# Reading the interface between a nanobody and a penicillinase repressor

One tyrosine gives this site its character. It sits in a strand of the target, within reach of two separate binder loops, and its side chain offers both an aromatic ring and a polar hydroxyl group. Around it lie a second strand tyrosine, a few nonpolar side chains and several positively charged residues.

The target is the penicillinase repressor from Butyrivibrio, possibly one domain of it. The binder is a nanobody, a single antibody domain that makes contact mainly through three loops, CDR1, CDR2 and CDR3. The structures and binding effects below are all computed, not measured; plausible as they are, they remain predictions.

Target sequence: MTKEEMLPSESEWMIMETLWRCGHDLTSAQICDKLPKSSTMTQRMVRVLINRLCKKGMLTYTIDPDDSRVYHYMPVKSREECRKAKSSAFAESFFEGNRLSAAFTLLDTGNLSDDQIKELENILSRAKKNK

Starting nanobody sequence: QVQLQESGGGLVQPGGSLRLSCAASGLISDDYDMSWYRQAPGKERELVATTVSINGQTQYADSVKGRFTISRDNAKNTVSLQMNSLKPEDTAVYYCNLNELYDGETDSYWGQGTQVTVSS

In silico complex, binder last:
């Protein structure tokens, strides 16, 4: 399985966001109910994607002690971990692994606030210190 | 169809040990979770222990923690329950449960049960 295949797809990301936003475990029915209204995914498709996420190591679960058919899902990977992995894969796929080129392209898409400029300056200062 | 065969039950004195085994056949998926439940006379069936396929994580009822250990042999599609320090309140019929995860569905199967009796 390639590194890209081990990361959540767009549809799988919607499920991950639902769990990260909720902050506690959810059943598959609860996940389905909490998806954005624009989603057209069926409960069966939601369960298929949940199983894929489990196989990718993105979700785990416990089985309800009172109902053996009820599974309670929770994320294994944080949003930040998944964002970093997706960003690296994006840079590899479209920028030959040059993270700086990828970052500049993203920064060129809009204006930065003063707070954002300060945060960038702090990141650059830290990087210079660690040379 | 999936079939489950339990074994290893019996009569034992308090403080003794037993090892239950459950073998599964007829599986169409590698994605399945196995559990032990028990049912004492006049009581509802309750979870004892679970082992999940994705990471081997185990789950135990509070009443058996530290005394029971669930283990799994994926090559034989078999789950075992090592029961130590048995008490009279562990007396029950023990059932093997298997949830097979396939194509967005979960199919649940139960064994016939094996009797465990803890008595002086």
């Amino acid at each position: 399985m390639t590194k890209e295949e081990m990361l959540p797809s767009e549809s799988e990301w919607m499920i991950m966001e639902t769990l990260w936003r909720c902050g506690h475990d959810l059943t598959s029915a609860q996940i389905c109910d909490k998806l954005p209204k624009s989603s057209t995914m069926t409960q069966r498709m939601v369960r298929v994607l949940i199983n894929r996420l489990c196989k990718k190591g993105m979700l785990t679960y416990t089985i309800d002690p009172d109902d053996s058919r009820v599974y309670h899902y929770m994320p294994v990977k944080s949003r930040e971990e998944c964002r970093k992995a997706k960003s690296s894969a994006f840079a590899e796929s479209f920028f030959e692994g040059n993270r700086l080129s990828a970052a500049f392209t993203l920064l060129d898409t809009g204006n930065l606030s003063d707070d954002q400029i300060k945060e960038l300056e702090n990141i650059l200062s830290r990087a210079k210190k660690n040379k | 169809q999936v079939q489950l065969q339990e074994s290893g039950g019996g009569l034992v004195q308090p403080g003794g040990s037993l090892r239950l085994s459950c073998a599964a056949s007829g599986l169409i998926s590698d994605d399945y979770d196995m559990s032990w439940y028990r049912q004492a006379p006049g009581k509802e069936r309750e979870l004892v222990a679970t082992t999940v396929s994705i990471n081997g994580q185990t789950q135990y009822a509070d009443s058996v923690k530290g005394r029971f250990t669930i283990s799994r042999d994926n090559a034989k599609n078999t789950v075992s329950l090592q029961m130590n320090s048995l008490k009279p309140e562990d007396t029950a019929v023990y059932y093997c449960n298997l949830n097979e995860l396939y194509d967005g569905e979960t199919d649940s199967y139960w064994g016939q049960g094996t009797q465990v009796t803890v008595s002086s």

Both chains are numbered sequentially from the first residue shown. The central tyrosine is target Tyr71, and its strand neighbor is target Tyr61. In the starting model, binder Asp33 (CDR1) hydrogen-bonds to both, while binder Asn99 and Leu101 (CDR3) also meet Tyr71. Binder CDR2 lies along target strand residues 60 to 63. Charged pairs join binder Asp31 to target Lys55, Asp103 to Arg44, and Glu105 to Arg47.

Each variant is compared with the reference, meaning the best design so far. The starting nanobody is the first reference.

## CDR2 over Tyr61, and the tip of CDR3

The first variant changes valine 52 to isoleucine, in binder CDR2. It ranks higher and becomes the new reference. Val52 rests against target Tyr61, and Ile52 keeps that same contact. Isoleucine is slightly larger and equally nonpolar, so it probably covers the tyrosine ring a little better.

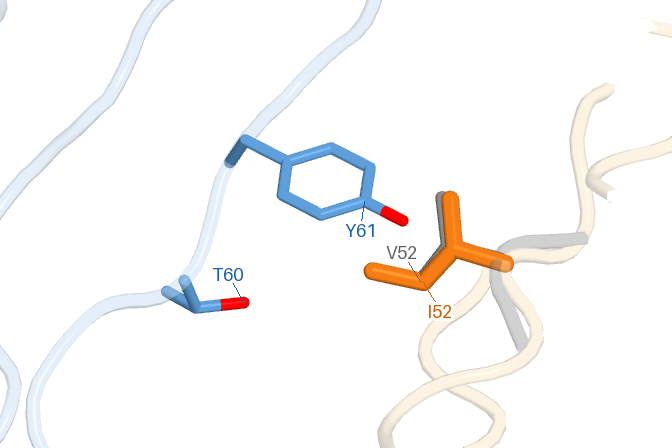
Valine 52 to isoleucine near target Thr60 and Tyr61, with the old side chain in gray, the new one in orange and the target's residues in blue. These views use one predicted model apiece and draw its polar contacts as dashes; only those that persist from model to model count as bonds in the text.

Next, aspartate 103 to methionine, in CDR3. This variant ranks level with the reference, which stays in place. Asp103 forms a salt bridge with target Arg44, and its backbone hydrogen-bonds to the same arginine. Met103 has no charge and loses the salt bridge, but the backbone bond survives. Elsewhere, binder Leu101 no longer rests on Tyr71. The unchanged rank suggests that the salt bridge adds little to the predicted binding.

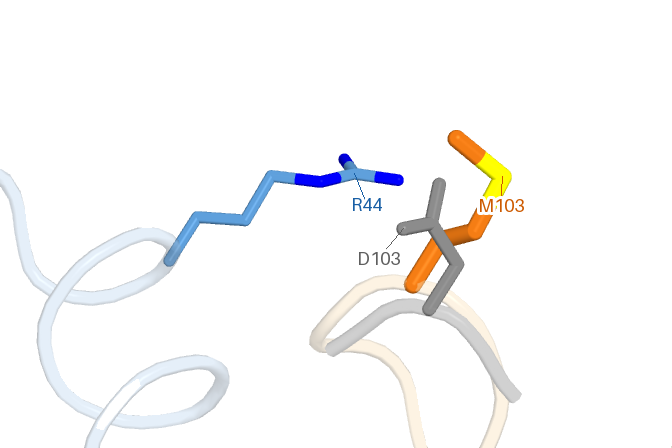
Aspartate 103 to methionine near target Arg44.

## CDR1 and CDR3 around Tyr71

Here the edit is aspartate 33 to tryptophan, in CDR1. The variant ranks far lower, and the reference is kept. Asp33 hydrogen-bonds to target Tyr61 and Tyr71 and lies against both rings. With Trp33 the modelling finds no reliable placement for the binder, so there are no new contacts to compare. A likely reason is that a large, mostly nonpolar ring system cannot stand in for a small, charged group between two tyrosines.

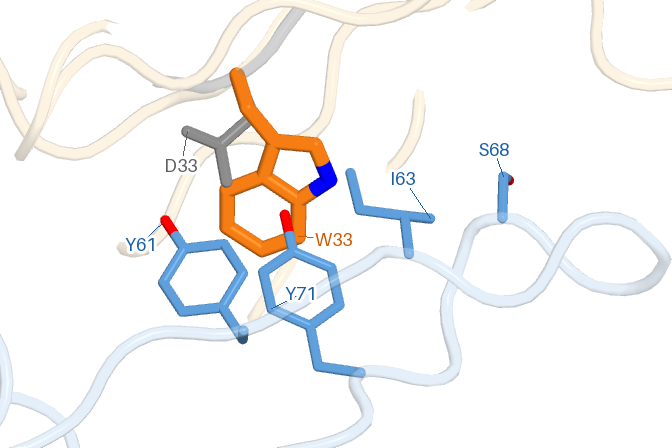
Aspartate 33 to tryptophan, laid onto the earlier design's pose, near target Tyr61, Ile63, Ser68 and Tyr71.

Asparagine 99 to tyrosine brings the discussion to CDR3. This variant also ranks far lower than the reference, which carries on unchanged. The side chain of Asn99 hydrogen-bonds to the backbone of target Ser68 and to Tyr71. Once Tyr99 replaces it, the model no longer settles on a dependable pose. Tyrosine is polar too, so size is the likelier problem: a bulky ring probably does not fit where a compact amide did.

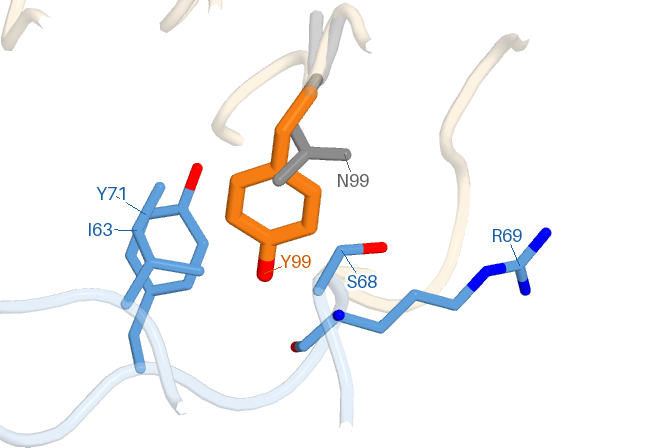
Asparagine 99 to tyrosine, laid onto the earlier design's pose, near target Ile63, Ser68, Arg69 and Tyr71.

The following variant returns to CDR1 with aspartate 33 to asparagine. It ranks lower, though not by the wide margin seen with tryptophan, and the reference stays. Asn33 is almost the same size as aspartate and still hydrogen-bonds to both target tyrosines. It keeps its contact with the Tyr61 ring but loses the one with Tyr71, and binder Gln57 loses a hydrogen bond to target Thr60. What asparagine lacks is the negative charge, which may therefore matter in its own right.

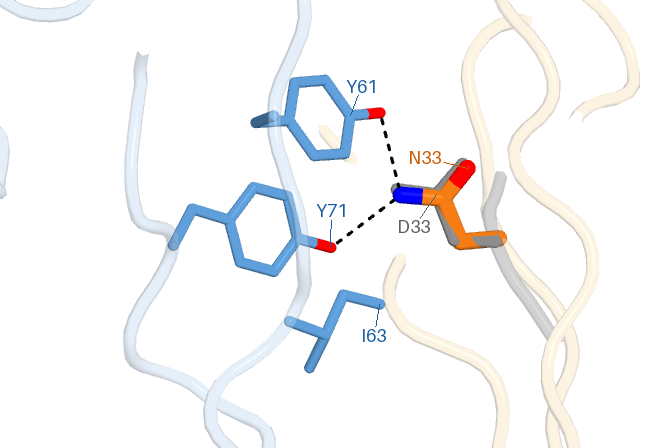
Aspartate 33 to asparagine near target Tyr61, Ile63 and Tyr71.

## CDR2 and CDR3 together

Three edits arrive at once: isoleucine 54 to phenylalanine in CDR2, with leucine 101 to phenylalanine and glycine 104 to threonine in CDR3. The combined variant ranks lower, so none of them is carried forward. Ile54 touches target Cys54, Thr60 and Tyr61; Phe54 keeps the cysteine and tyrosine but exchanges Thr60 for Lys55. Phe101 remains against Tyr71, as Leu101 was. Gly104 gives up its backbone hydrogen bond to target Arg47, while Thr104 bonds to Arg44 and rests on Arg44 and Val48. Nearby, the Asp103 backbone bond to Arg44 and a salt bridge between Glu105 and Arg44 disappear. The lost polar links to the arginines may contribute, but the blame cannot be divided among the three edits.

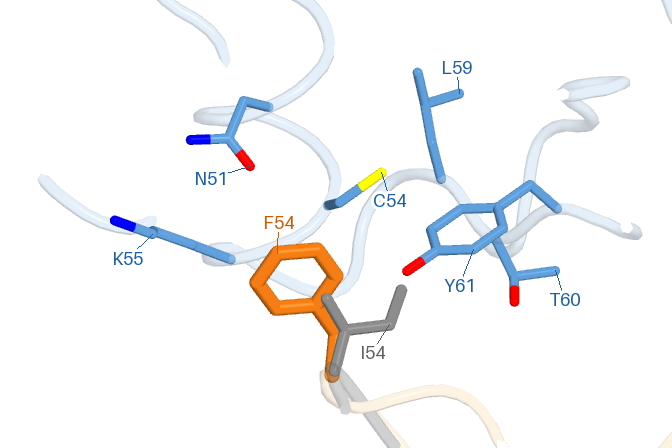
Isoleucine 54 to phenylalanine near target Asn51, Cys54, Lys55, Leu59, Thr60 and Tyr61.

Serine 108 to tyrosine is an edit near the end of CDR3. The variant ranks about equal to the reference, which does not change. Ser108 sits against target Arg69, and so does Tyr108. Binder Asp33 shifts its contacts slightly, gaining target Ile63 and losing the ring of Tyr71. The added aromatic ring brings no new partner, which may be why it brings no predicted benefit.

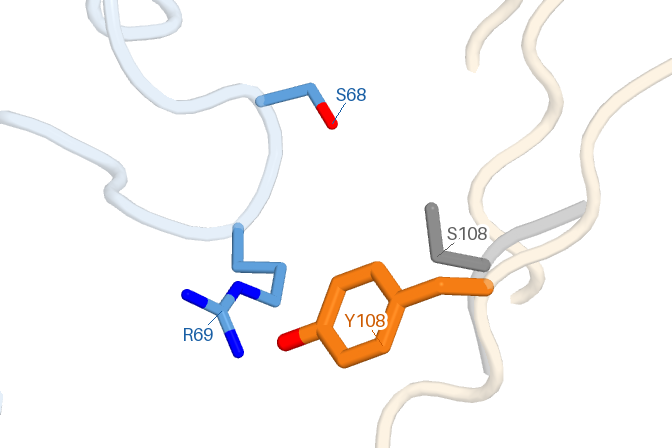
Serine 108 to tyrosine near target Ser68 and Arg69.

Position 33 comes up again, now as aspartate 33 to methionine. The variant ranks far lower, and the reference holds. As with tryptophan, no trustworthy pose emerges, so the hydrogen bonds of Asp33 to Tyr61 and Tyr71 have no modelled replacement. Methionine is much slimmer than tryptophan, so bulk alone is a poor explanation. Methionine, tryptophan and asparagine all remove the negative charge, and the two mostly nonpolar ones fare worst.

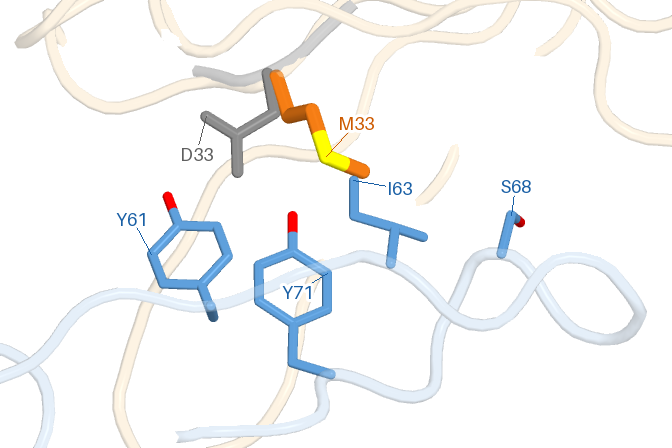
Aspartate 33 to methionine, laid onto the earlier design's pose, near target Tyr61, Ile63, Ser68 and Tyr71.

In the next variant, leucine 101 changes to isoleucine, in CDR3. It ranks higher and takes over as the reference. Leu101 rests on target Tyr71, and Ile101 does the same. The two side chains contain the same atoms and differ only in where they branch, so the contacts alone do not account for the gain.

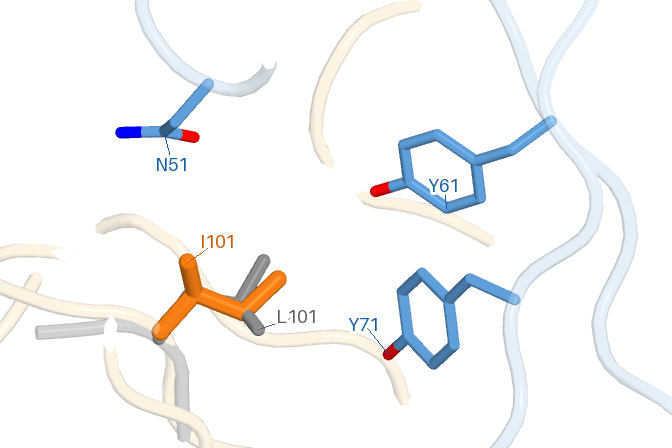
Leucine 101 to isoleucine near target Asn51, Tyr61 and Tyr71.

## The edge of CDR1 and the arm of CDR3

Isoleucine 28 to threonine is an edit at the outer edge of CDR1. Its rank is essentially that of the reference, which remains. Neither Ile28 nor Thr28 has a lasting contact with the target. The one listed difference is farther away, where Asn99 no longer rests on the ring of Tyr71, though its hydrogen bonds are not reported lost. A residue without a partner in the target has little direct way to alter the prediction.

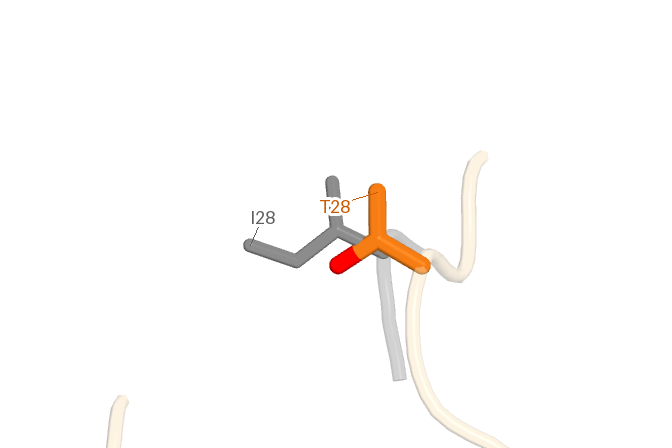
Isoleucine 28 to threonine, with no target residue close enough to be drawn.

Another group of three falls within CDR3: aspartate 103 to serine, threonine 106 to isoleucine, and aspartate 107 to glutamate. Together they rank higher, and all three enter the new reference. Asp103 had a backbone hydrogen bond to target Arg44; Ser103 makes only marginal contact with Val48 and Asn51. Thr106 had no lasting contact, whereas Ile106 rests on Tyr71 and its backbone hydrogen-bonds to Arg69. Position 107 has no steady partner before or after. There are losses too: Asp33 and Asn99 no longer lie against the Tyr71 ring, and Gly104 loses its backbone bond to Arg47. The new nonpolar contact with Tyr71 is a plausible source of the gain, but this variant alone cannot separate the edits.

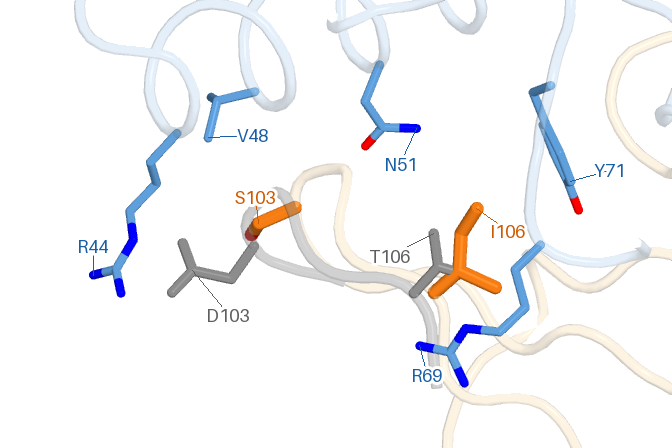
Aspartate 103 to serine and threonine 106 to isoleucine near target Arg44, Val48, Asn51, Arg69 and Tyr71.

Against this new reference, isoleucine 28 to threonine is modelled again. The variant ranks no differently, and Ile28 is retained. Neither side chain has a steady target contact, and no other contact changes. That agrees with a position lying outside the working interface.

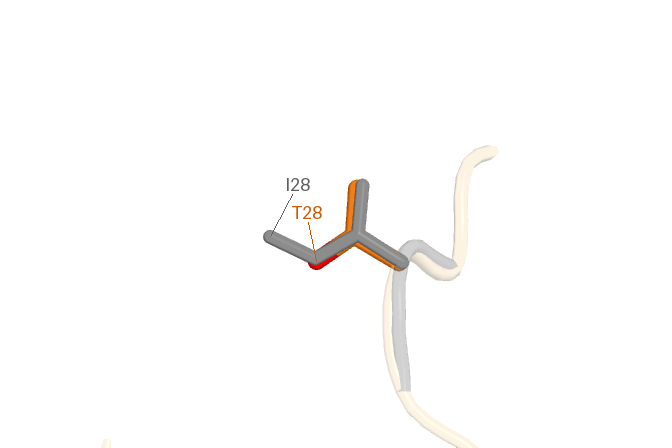
Isoleucine 28 to threonine in the later reference, with no target residue close enough to be drawn.

## The rim of CDR2 and the core of CDR3

Threonine 58 to glutamate puts a negative charge on CDR2. The result ranks on a par with the reference, which is kept. Position 58 has no lasting target contact with either side chain. Elsewhere, binder Glu105 gains a salt bridge with target Arg44, while the Ile106 backbone loses its hydrogen bond to Arg69. One gain and one loss may simply offset each other.

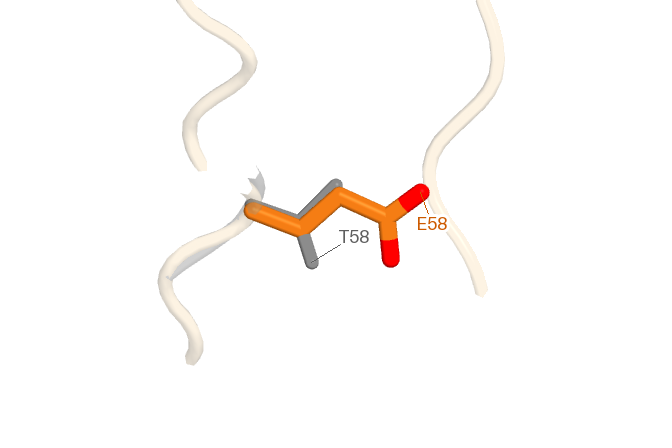
Threonine 58 to glutamate, with no target residue close enough to be drawn.

Asparagine 99 to tyrosine also returns in the later reference. Once more the variant ranks far lower, and Asn99 stays. Its side-chain hydrogen bonds to the Ser68 backbone and to Tyr71 are again left without a modelled substitute, because no convincing pose is found. The repeat suggests that the earlier CDR3 edits do not make room for a large ring here.

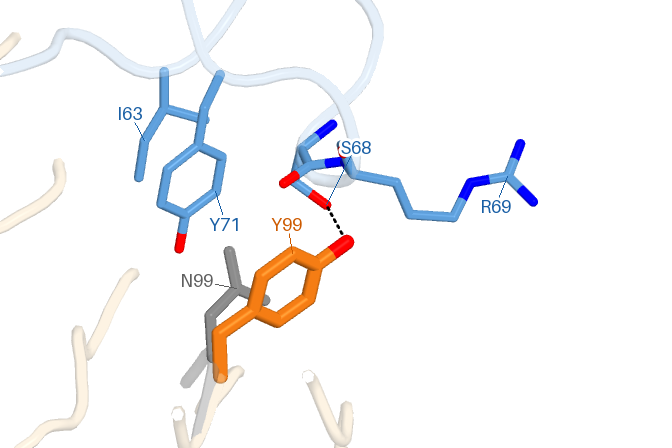
Asparagine 99 to tyrosine in the later reference, near target Ile63, Ser68, Arg69 and Tyr71.

Isoleucine 106 to threonine reverses one member of the earlier group while leaving Ser103 and Glu107 in place. It ranks lower, so Ile106 remains in the reference. Thr106 loses both the contact with Tyr71 and the backbone hydrogen bond to Arg69. Binder Gln59 also leaves target Thr62. Asp33 regains the Tyr71 ring, and the backbones of Ser103 and Gly104 bond to Arg44 and Arg47, yet these gains do not make up the difference. Ile106 thus appears to supply at least part of the group's predicted advantage, probably through its nonpolar side chain.

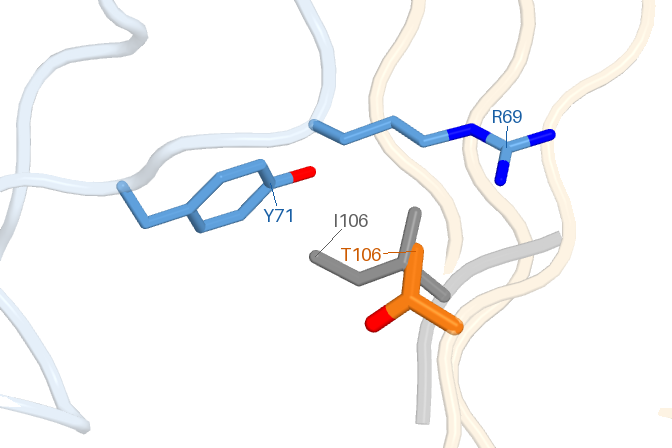
Isoleucine 106 to threonine near target Arg69 and Tyr71.

Glutamine 57 to asparagine shortens a polar side chain in CDR2. The variant ranks much the same, and the reference is unchanged. Gln57 hydrogen-bonds to target Thr60, while the shorter Asn57 has only a fleeting contact there. Asp33 gains the Tyr71 ring, and framework residue Trp110 loses Ser68. The Gln57 bond therefore seems to be a minor contributor.

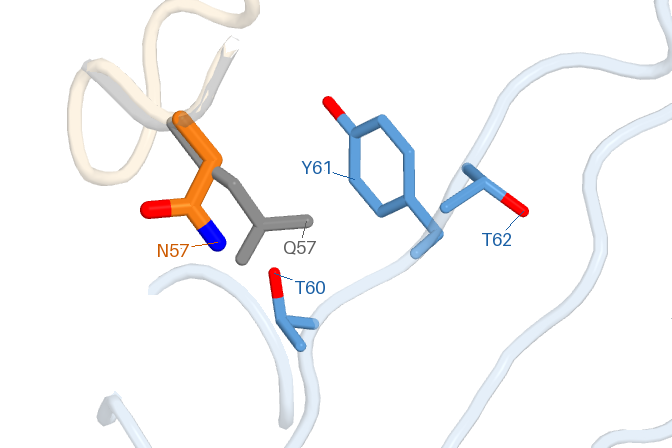
Glutamine 57 to asparagine near target Thr60, Tyr61 and Thr62.

## The assembled interface

The best design overall is the reference that now stands. It differs from the starting nanobody by Ile52, Ile101, Ser103, Ile106 and Glu107, and it ranks far higher in the predictions. Its modelled interface carries moderate confidence.

Final nanobody sequence: QVQLQESGGGLVQPGGSLRLSCAASGLISDDYDMSWYRQAPGKERELVATTISINGQTQYADSVKGRFTISRDNAKNTVSLQMNSLKPEDTAVYYCNLNEIYSGEIESYWGQGTQVTVSS

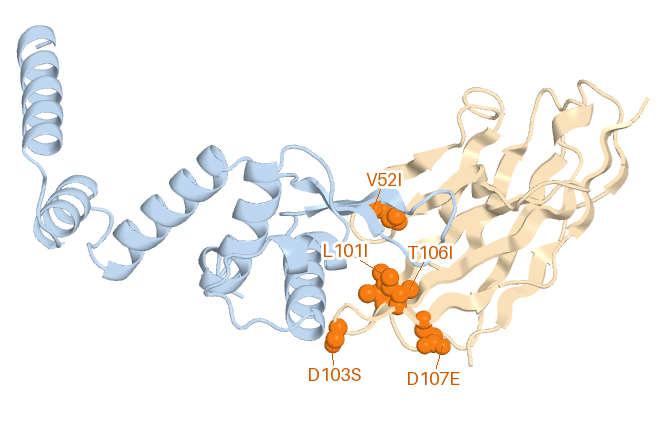
The whole final complex, with the target in pale blue, the binder in pale orange and the side chains that differ from the start shown as orange spheres.

## What this target wants from a binder

The predictions favor a small, negatively charged side chain at binder position 33, facing Tyr61 and Tyr71. Asparagine keeps the hydrogen bonds but ranks lower, and tryptophan and methionine are best avoided. At position 99 they favor a compact polar side chain that can reach the Ser68 backbone and Tyr71; tyrosine fares badly there in both settings.

Around these polar anchors, the tyrosines favor modest nonpolar side chains. Isoleucine ranks above valine at 52, above leucine at 101 and above threonine at 106. Phenylalanine at 54 and 101 appears only alongside threonine 104, so caution is wiser than a firm rule. The separate effects of Ser103 and Glu107 are likewise unresolved.

Charge deserves a similar case-by-case reading. Asp31 with Lys55 and Glu105 with Arg47 persist in the final model and are sensible to keep, though neither binder residue was varied. Losing the charge at 103 costs little in the methionine variant. Positions 28, 57, 58 and 108 tolerate the edits modelled here, so they offer freedom rather than an evident route to stronger predicted binding.